Biochemist: The target is small ribosomal subunit protein bS16 from Acidobacteriota: MLSIRLARNGAKKRPFYHIVVSENDRIPTGRAIEILGFVNPIATNGETVRIDGEKAKAWIAKGAQPSKTVLELFKKNAIL

The starting antibody Fv, numbered sequentially along each chain, is: VH: EVQLVESGGGLIQPGGSLRLSCVVSGFTISDYFMSWIRQAPGKGLEWVSVIEFSGSTQYADSVKGRFTISRDSSQNTLYLQMNSLRAEDTAVYYCAREGFGDWAWGQGTLVTVSS VL: DIQMTQSPSPLSASVGDRVTITCQASQDIDKYLNWYQQKPGKAPKLLIHDASSLQAGVPSRFSGSGSGTDFTFTISSLQPEDIATYYCQQGDDYPLTFGGGTKVEIK

Predicted structure:
Amino acid sequence: MLSIRLARNGAKKRPFYHIVVSENDRIPTGRAIEILGFVNPIATNGETVRIDGEKAKAWIAKGAQPSKTVLELFKKNAIL
Amino acid sequence: EVQLVESGGGLIQPGGSLRLSCVVSGFTISDYFMSWIRQAPGKGLEWVSVIEFSGSTQYADSVKGRFTISRDSSQNTLYLQMNSLRAEDTAVYYCAREGFGDWAWGQGTLVTVSS
Amino acid sequence: DIQMTQSPSPLSASVGDRVTITCQASQDIDKYLNWYQQKPGKAPKLLIHDASSLQAGVPSRFSGSGSGTDFTFTISSLQPEDIATYYCQQGDDYPLTFGGGTKVEIK
Repeated sequence: MLSIRLARNGAKKRPFYHIVVSENDRIPTGRAIEILGFVNPIATNGETVRIDGEKAKAWIAKGAQPSKTVLELFKKNAIL
Repeated sequence: EVQLVESGGGLIQPGGSLRLSCVVSGFTISDYFMSWIRQAPGKGLEWVSVIEFSGSTQYADSVKGRFTISRDSSQNTLYLQMNSLRAEDTAVYYCAREGFGDWAWGQGTLVTVSS
Repeated sequence: DIQMTQSPSPLSASVGDRVTITCQASQDIDKYLNWYQQKPGKAPKLLIHDASSLQAGVPSRFSGSGSGTDFTFTISSLQPEDIATYYCQQGDDYPLTFGGGTKVEIK
């Protein structure tokens, strides 16, 4: 199963997330097929979110399933 | 495939300086938090430093003011400048790409600080 | 800084035994704990992240549990190739910190 999810980088209290396409959310999260963008919740000057909307839509069309969090993120940013 | 290759270790006297390098391949270094972790001979693992996406840096208290982490995105290389070296800095130094379930490690480079 | 206390160290067991290693954090780290295996002369290998999530390719005899301050790592049936030192590591806050390690030996 293809999924689109947030992959955390950094410590919990210093978070940064890649938006990744991966093959299975039950298989360890170490291998992303592609990075679609990022979420930087602690950004002070600059982008808090960047999404490659064309790639995101293409992967969804191929059957990739966004996580609940990613789905809400995509809706908020006019991807879906 | 992901690879991290450290270099620059060696024998140095106390008070000396060394610069470690870590050349990475299979990913773009600026897309990840990058860390140095060290292990003294026969001892456990100690986190040394991180450089975050923004370029912000953090250091273990034991190395603050003496060590500087940096990166060069054009060369896909992580650096650790180590100044005012002490005997207790003797360790294998590992370059690591931080990740939630996606940590990747190099094989390490040995730094020996001895008179 | 978050102190990680790991026990036992060292540990001897027979092939086929259930091996249990514990790790205690000095403050609540939720589930943000990793387990590593390290063989002599090698870099640490991540086995388990987020307290209980197994890495791809890691045998199912390895498992982890716990949250908050108390965490457990288990090898359900020890194999000869499992001789290594095991480390816990918290991922809640910087500085990242490791347990002292548990050297697992056969017999």

Structural biologist: All structures and binding effects here are model predictions, and experiments might show something different.

Biochemist: How does heavy-chain glycine 101 to arginine affect recognition? The glycine grazes target Thr29 and Gly30.

Structural biologist: Predicted recognition suffers, and no reliable binding pose emerges. A long, positive side chain may fit poorly against this already basic target. We keep the starting design.

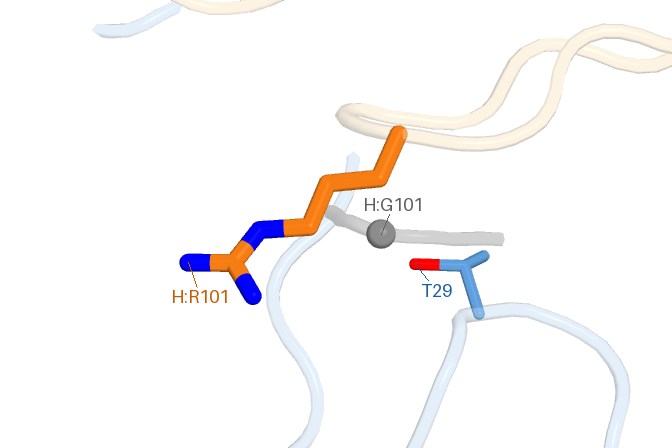
Heavy-chain glycine 101 to arginine near target Thr29, with the old side chain gray, the new one orange and target residues blue. Each close-up shows one of several predicted models, with close polar atoms joined by dashes; the text counts only contacts that most of the models share.

Biochemist: Would heavy-chain phenylalanine 53 to valine give me a better binder? The ring rests on target Phe16.

Structural biologist: Yes, a better predicted binder, and it becomes the working design. Valine still meets Phe16, and light-chain Tyr32 gains contact with target Arg8. A compact hydrophobe may let the antibody settle more comfortably.

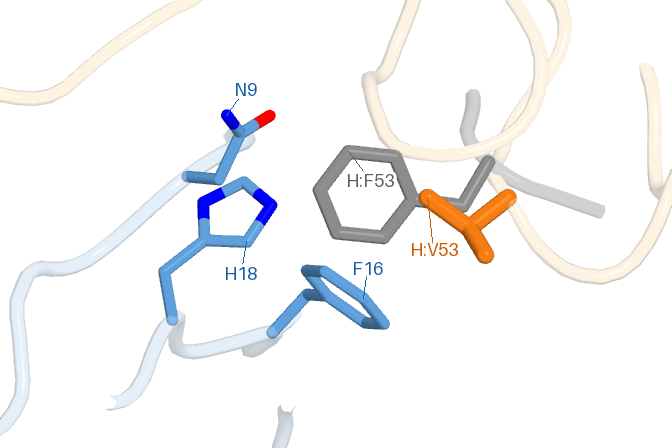
Heavy-chain phenylalanine 53 to valine, with target Asn9, Phe16 and His18.

Biochemist: Does heavy-chain glutamate 52 to tryptophan hurt binding? The glutamate forms a salt bridge with target Arg14.

Structural biologist: Yes, predicted binding suffers badly, with no trustworthy pose. Trading a charge partner for a bulky neutral ring probably leaves Arg14 unpaired and crowded. Glu52 stays.

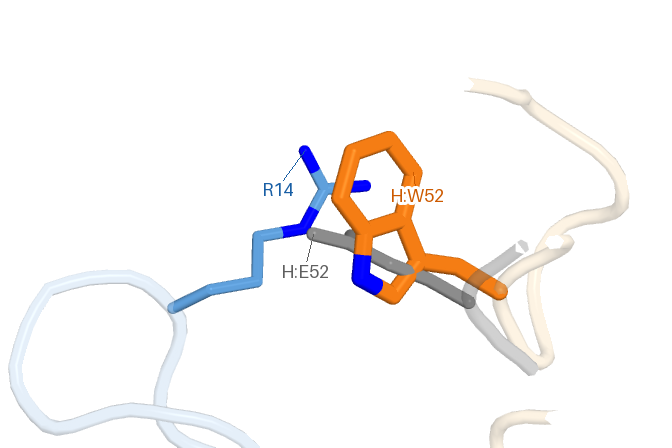
Heavy-chain glutamate 52 to tryptophan beside target Arg14.

Biochemist: What about heavy-chain phenylalanine 33 to histidine with heavy-chain phenylalanine 100 to valine? Phe33 lies against target Gly10 and Phe16, and its backbone hydrogen-bonds to Asn9. Phe100 packs against target Arg8, sharing a backbone hydrogen bond.

Structural biologist: Predicted recognition improves greatly, so both enter the working design. His33 keeps Phe16 and Val100 keeps Arg8, though those hydrogen bonds and the Gly10 contact go. Heavy-chain Val53 now reaches target Phe38, and light-chain Asp92 packs against target Lys13. Smaller side chains may seat better, but this variant cannot divide the credit.

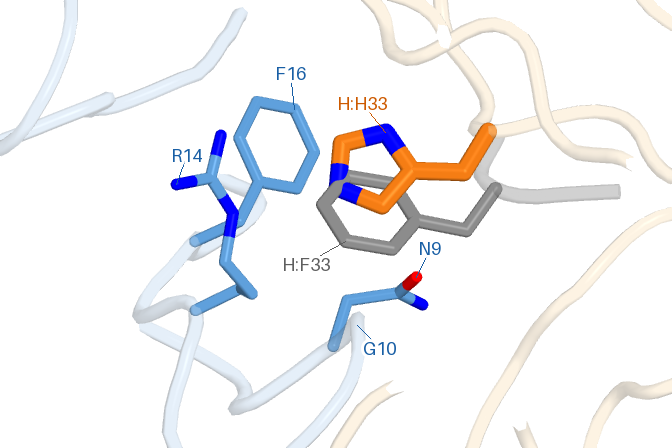
Heavy-chain phenylalanine 33 to histidine, with target Asn9, Gly10, Arg14 and Phe16.

Biochemist: Would ordering light-chain tyrosine 32 to arginine get me a better binder? The tyrosine lies against target Arg8 and Lys12.

Structural biologist: No, a much worse one in the prediction, which finds no convincing pose. An aromatic ring suits those long basic side chains, whereas arginine probably repels them. We keep Tyr32.

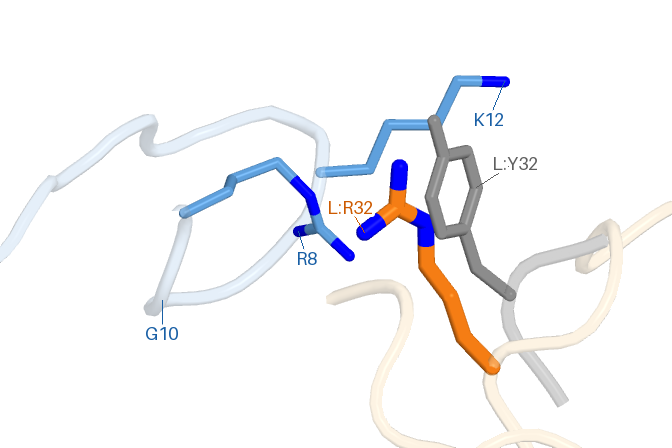
Light-chain tyrosine 32 to arginine, with target Arg8, Gly10 and Lys12.

Biochemist: Is there a cost to changing heavy-chain valine 53 to phenylalanine now? The valine touches target Phe16 and Phe38.

Structural biologist: Yes, modelled binding suffers, so valine stays. The ring keeps both contacts and adds target Asn40, while heavy-chain His33 hydrogen-bonds to the target's Arg14 backbone. However, heavy-chain Tyr32 loses target Ile35, and light-chain Asp92 loses its packing against target Lys13. The extra bulk seems to shift the antibody unfavorably.

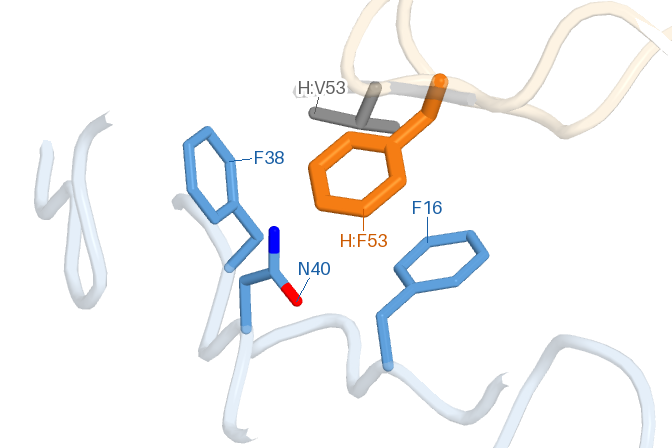
Heavy-chain valine 53 to phenylalanine, with target Phe16, Phe38 and Asn40.

Biochemist: How does recognition respond to light-chain aspartate 50 to glutamate with light-chain glycine 91 to alanine? Asp50 makes a salt bridge with target Arg8, and Gly91 a backbone hydrogen bond with target Lys12.

Structural biologist: It is predicted to suffer, and neither is kept. Ala91 preserves the backbone bond, but Glu50 has no stable contact, and light-chain Tyr32 also loses Arg8. New heavy-chain hydrogen bonds to target Arg14 and Arg50 don't compensate. Releasing Arg8 is a plausible cause, though either substitution could be responsible.

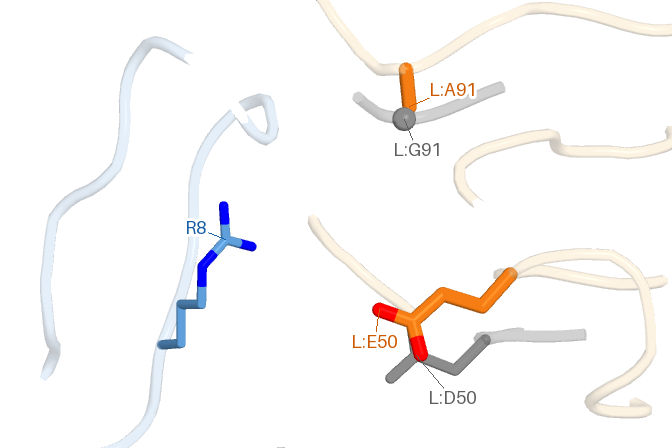
Light-chain glycine 91 to alanine and aspartate 50 to glutamate, with target Arg8.

Biochemist: Would heavy-chain glutamate 52 to aspartate plus light-chain tyrosine 94 to aspartate make a better binder? Glu52 pairs with target Arg14, and Tyr94 packs against target Ala11 and Arg14.

Structural biologist: No, a far worse one by prediction, so we drop both. Asp94 takes over the Arg14 salt bridge, while the shorter Asp52 only brushes Arg14 and Asn40. Heavy-chain Val100 and light-chain Asp50 both lose target Arg8, despite hydrogen bonds gained elsewhere. Moving the charge partner may pull the interface out of register.

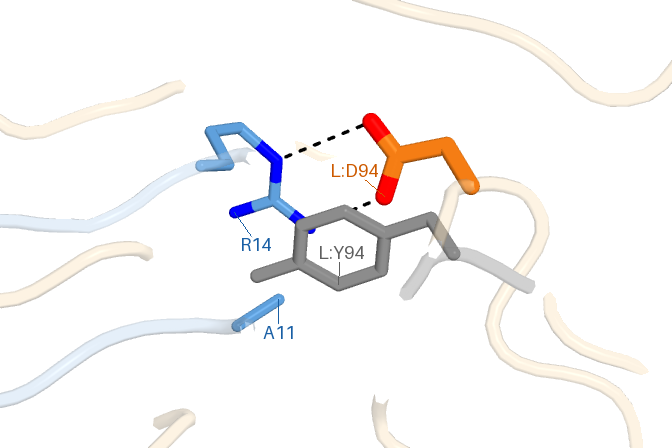
Light-chain tyrosine 94 to aspartate, with target Ala11 and Arg14.

Biochemist: Before I order heavy-chain serine 54 to aspartate with heavy-chain glutamine 58 to tyrosine, do they hurt binding? Ser54 only skims target Asn40, and Gln58 target Arg14.

Structural biologist: No, they are predicted to help, and both join the working design. Asp54 packs against target Ala43 and hydrogen-bonds to the Thr44 backbone. Tyr58 lies against Arg14 and hydrogen-bonds to it, although light-chain Tyr94 loses target Ala11. Two marginal positions gain specific contacts, and either or both could explain the improvement.

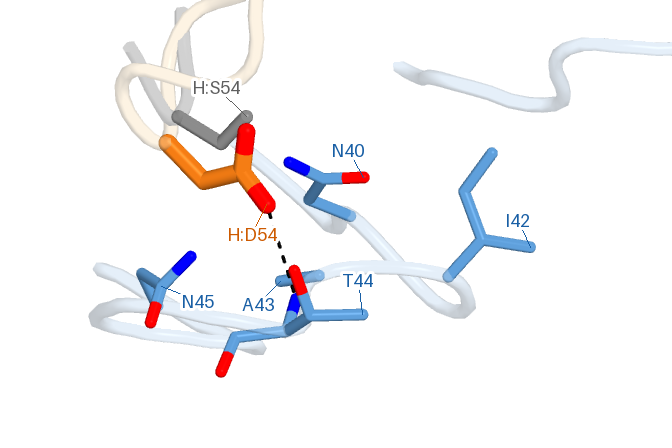
Heavy-chain serine 54 to aspartate, with target Asn40, Ile42, Ala43, Thr44 and Asn45.

Biochemist: What is the effect of heavy-chain aspartate 31 to isoleucine with light-chain aspartate 30 to isoleucine? They form salt bridges with target Arg50 and Lys12 respectively, and Asp31's backbone hydrogen-bonds to target His18.

Structural biologist: Computed recognition suffers, so both aspartates stay. Ile31 retains the backbone bond and meets target Ile35 and Phe38, while Ile30 rests on Lys12. The hydrophobic contact apparently doesn't repay the lost salt bridges.

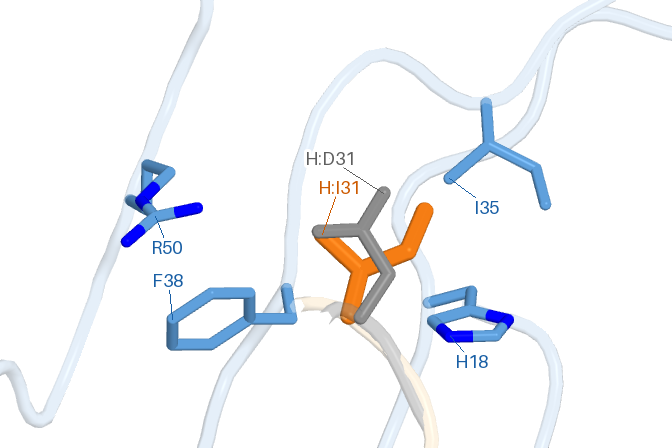
Heavy-chain aspartate 31 to isoleucine, with target His18, Ile35, Phe38 and Arg50.

Biochemist: Would I get a better binder from heavy-chain aspartate 54 to tyrosine? The aspartate holds target Ala43 and the Thr44 backbone.

Structural biologist: No, the expected binding is much worse, and Asp54 remains. Tyrosine packs against target Phe16 and Asn40 instead. Heavy-chain Asp31 loses its bridge to target Arg50, and heavy-chain Val100 and Asp102 lose target Asn9. The ring probably gives up the loop anchor and displaces other contacts.

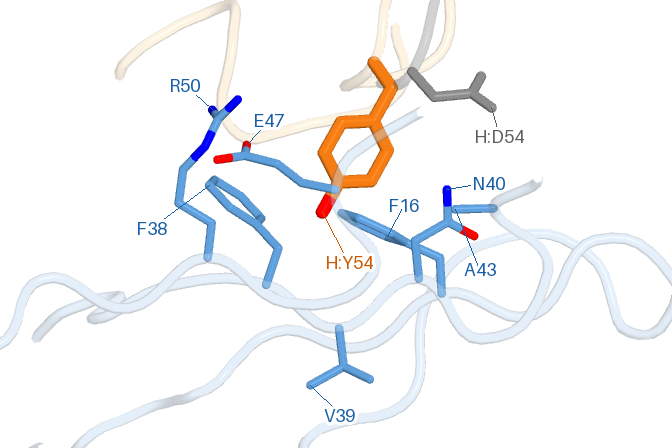
Heavy-chain aspartate 54 to tyrosine, with target residues including Phe16, Phe38, Asn40, Ala43 and Arg50.

Biochemist: Does heavy-chain serine 56 to isoleucine with light-chain serine 53 to glycine harm binding? Ser56 grazes target Thr44 and Asn45, and Ser53 has no lasting contact.

Structural biologist: Yes, predicted binding falls sharply, and both are discarded. Ile56 only skims target Arg14, Thr44 and Asn45, Gly53 brushes target Thr29, and light-chain Tyr94 regains target Ala11. These contacts don't explain the loss.

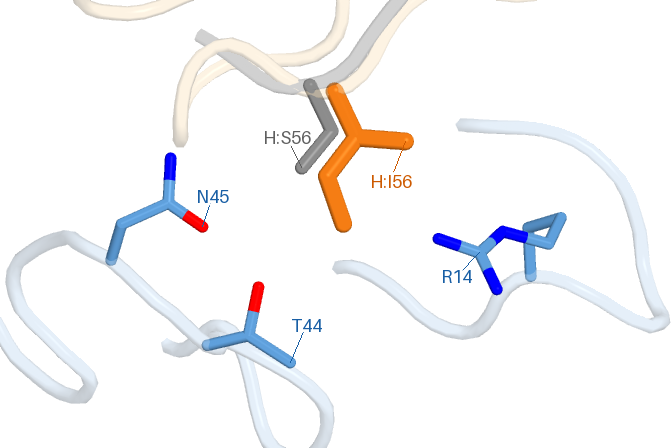
Heavy-chain serine 56 to isoleucine, with target Arg14, Thr44 and Asn45.

Biochemist: How does heavy-chain glycine 101 to serine affect recognition? The glycine now has no steady target contact.

Structural biologist: Recognition looks essentially the same in the model, so the working design keeps glycine. Serine makes no steady contact either. Arginine's earlier penalty therefore probably reflects size or charge more than a need for glycine.

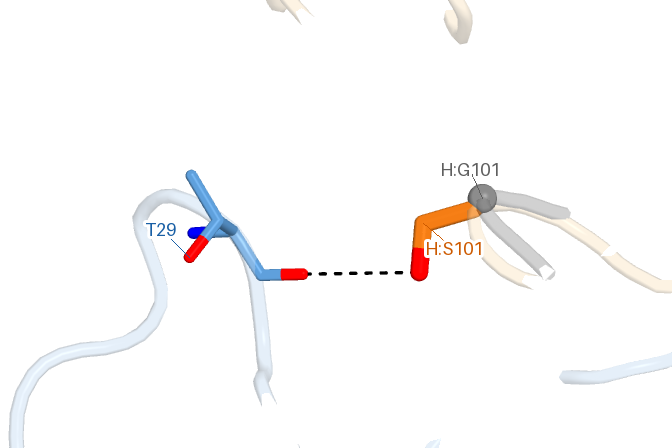
Heavy-chain glycine 101 to serine near target Thr29.

Biochemist: Would light-chain leucine 54 to asparagine with light-chain leucine 96 to proline give a better binder? Leu54 has no stable target contact, and Leu96 just reaches target Ala11.

Structural biologist: No, a far worse predicted binder, without a dependable pose. Both leucines stay. Proline might distort the loop that holds target Lys12 and Lys13, but the contacts don't establish which substitution is responsible.

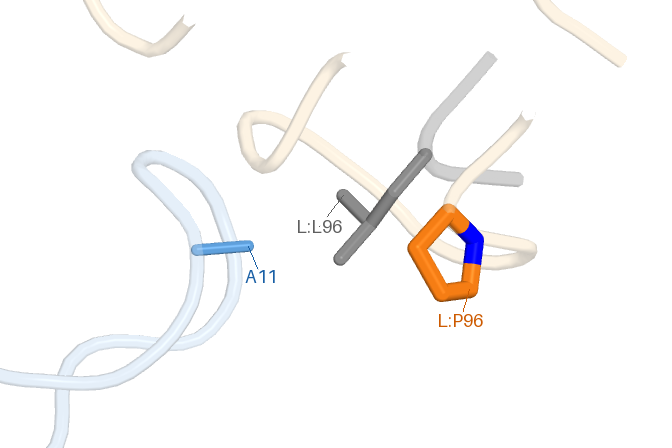
Light-chain leucine 96 to proline beside target Ala11.

Biochemist: Does heavy-chain valine 100 to phenylalanine hurt binding? The valine sits against target Arg8 and Asn9.

Structural biologist: Yes, modelled binding suffers greatly, so valine stays. Phenylalanine packs against target Ala7 and Arg8, and its backbone hydrogen-bonds to Asn9, but heavy-chain Asp102 loses its own bond to Asn9. The site seems to prefer a compact residue, suggesting that Val100 contributed to the earlier paired gain.

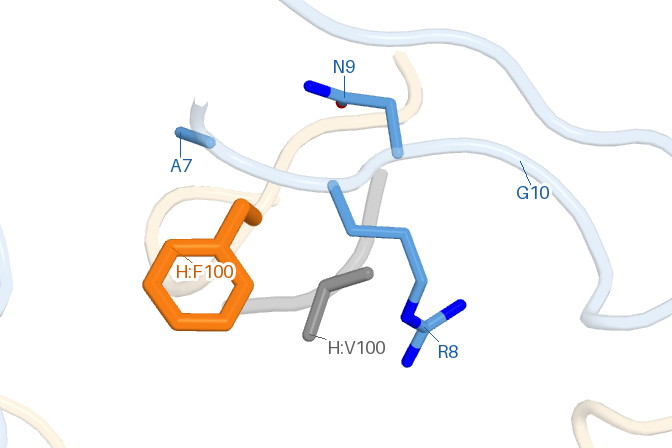
Heavy-chain valine 100 to phenylalanine, with target Ala7, Arg8, Asn9 and Gly10.

Biochemist: Which design comes out best overall?

Structural biologist: The one with heavy-chain His33, Val53, Asp54, Tyr58 and Val100. It is predicted to bind far better than the start, with a confidently modelled interface: VH: EVQLVESGGGLIQPGGSLRLSCVVSGFTISDYHMSWIRQAPGKGLEWVSVIEVDGSTYYADSVKGRFTISRDSSQNTLYLQMNSLRAEDTAVYYCAREGVGDWAWGQGTLVTVSS VL: DIQMTQSPSPLSASVGDRVTITCQASQDIDKYLNWYQQKPGKAPKLLIHDASSLQAGVPSRFSGSGSGTDFTFTISSLQPEDIATYYCQQGDDYPLTFGGGTKVEIK

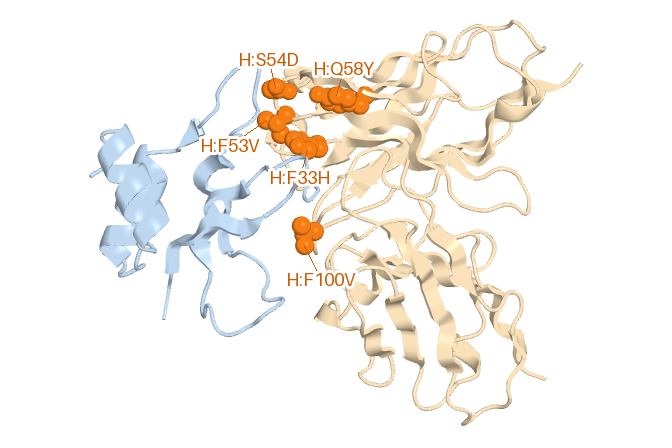
The final complex, with the target pale blue, the binder pale orange and side chains that differ from the start as orange spheres.

Biochemist: So what does this target want from a binder?

Structural biologist: The predictions favor well-placed acids facing its basic residues: heavy-chain Asp31 for target Arg50 and Glu52 for Arg14, and light-chain Asp30 for target Lys12, Asp50 for Arg8 and Asp92 for Lys13. Tyrosines complement them, with light-chain Tyr32 against target Arg8 and Lys12, and light-chain Tyr94 and heavy-chain Tyr58 against target Arg14. Light-chain Gly91 and Asp92 hold the target's Lys12 and Lys13 backbone.

In the heavy chain, they favor compact valines at 53, against target Phe16 and Phe38, and at 100, against target Arg8 and Asn9. Heavy-chain His33 meets target Phe16 and Tyr32 meets His18 and Ile35, while Asp54 hydrogen-bonds to the target's Thr44 backbone and Asp102 to Asn9.

They argue against arginine at heavy-chain 101 or light-chain 32, and against large rings at heavy-chain 52, 53, 54 or 100. Variants that trade salt bridges for hydrophobic contact, or change an acid's length, also fare worse in the predictions, though those substitutions come in pairs.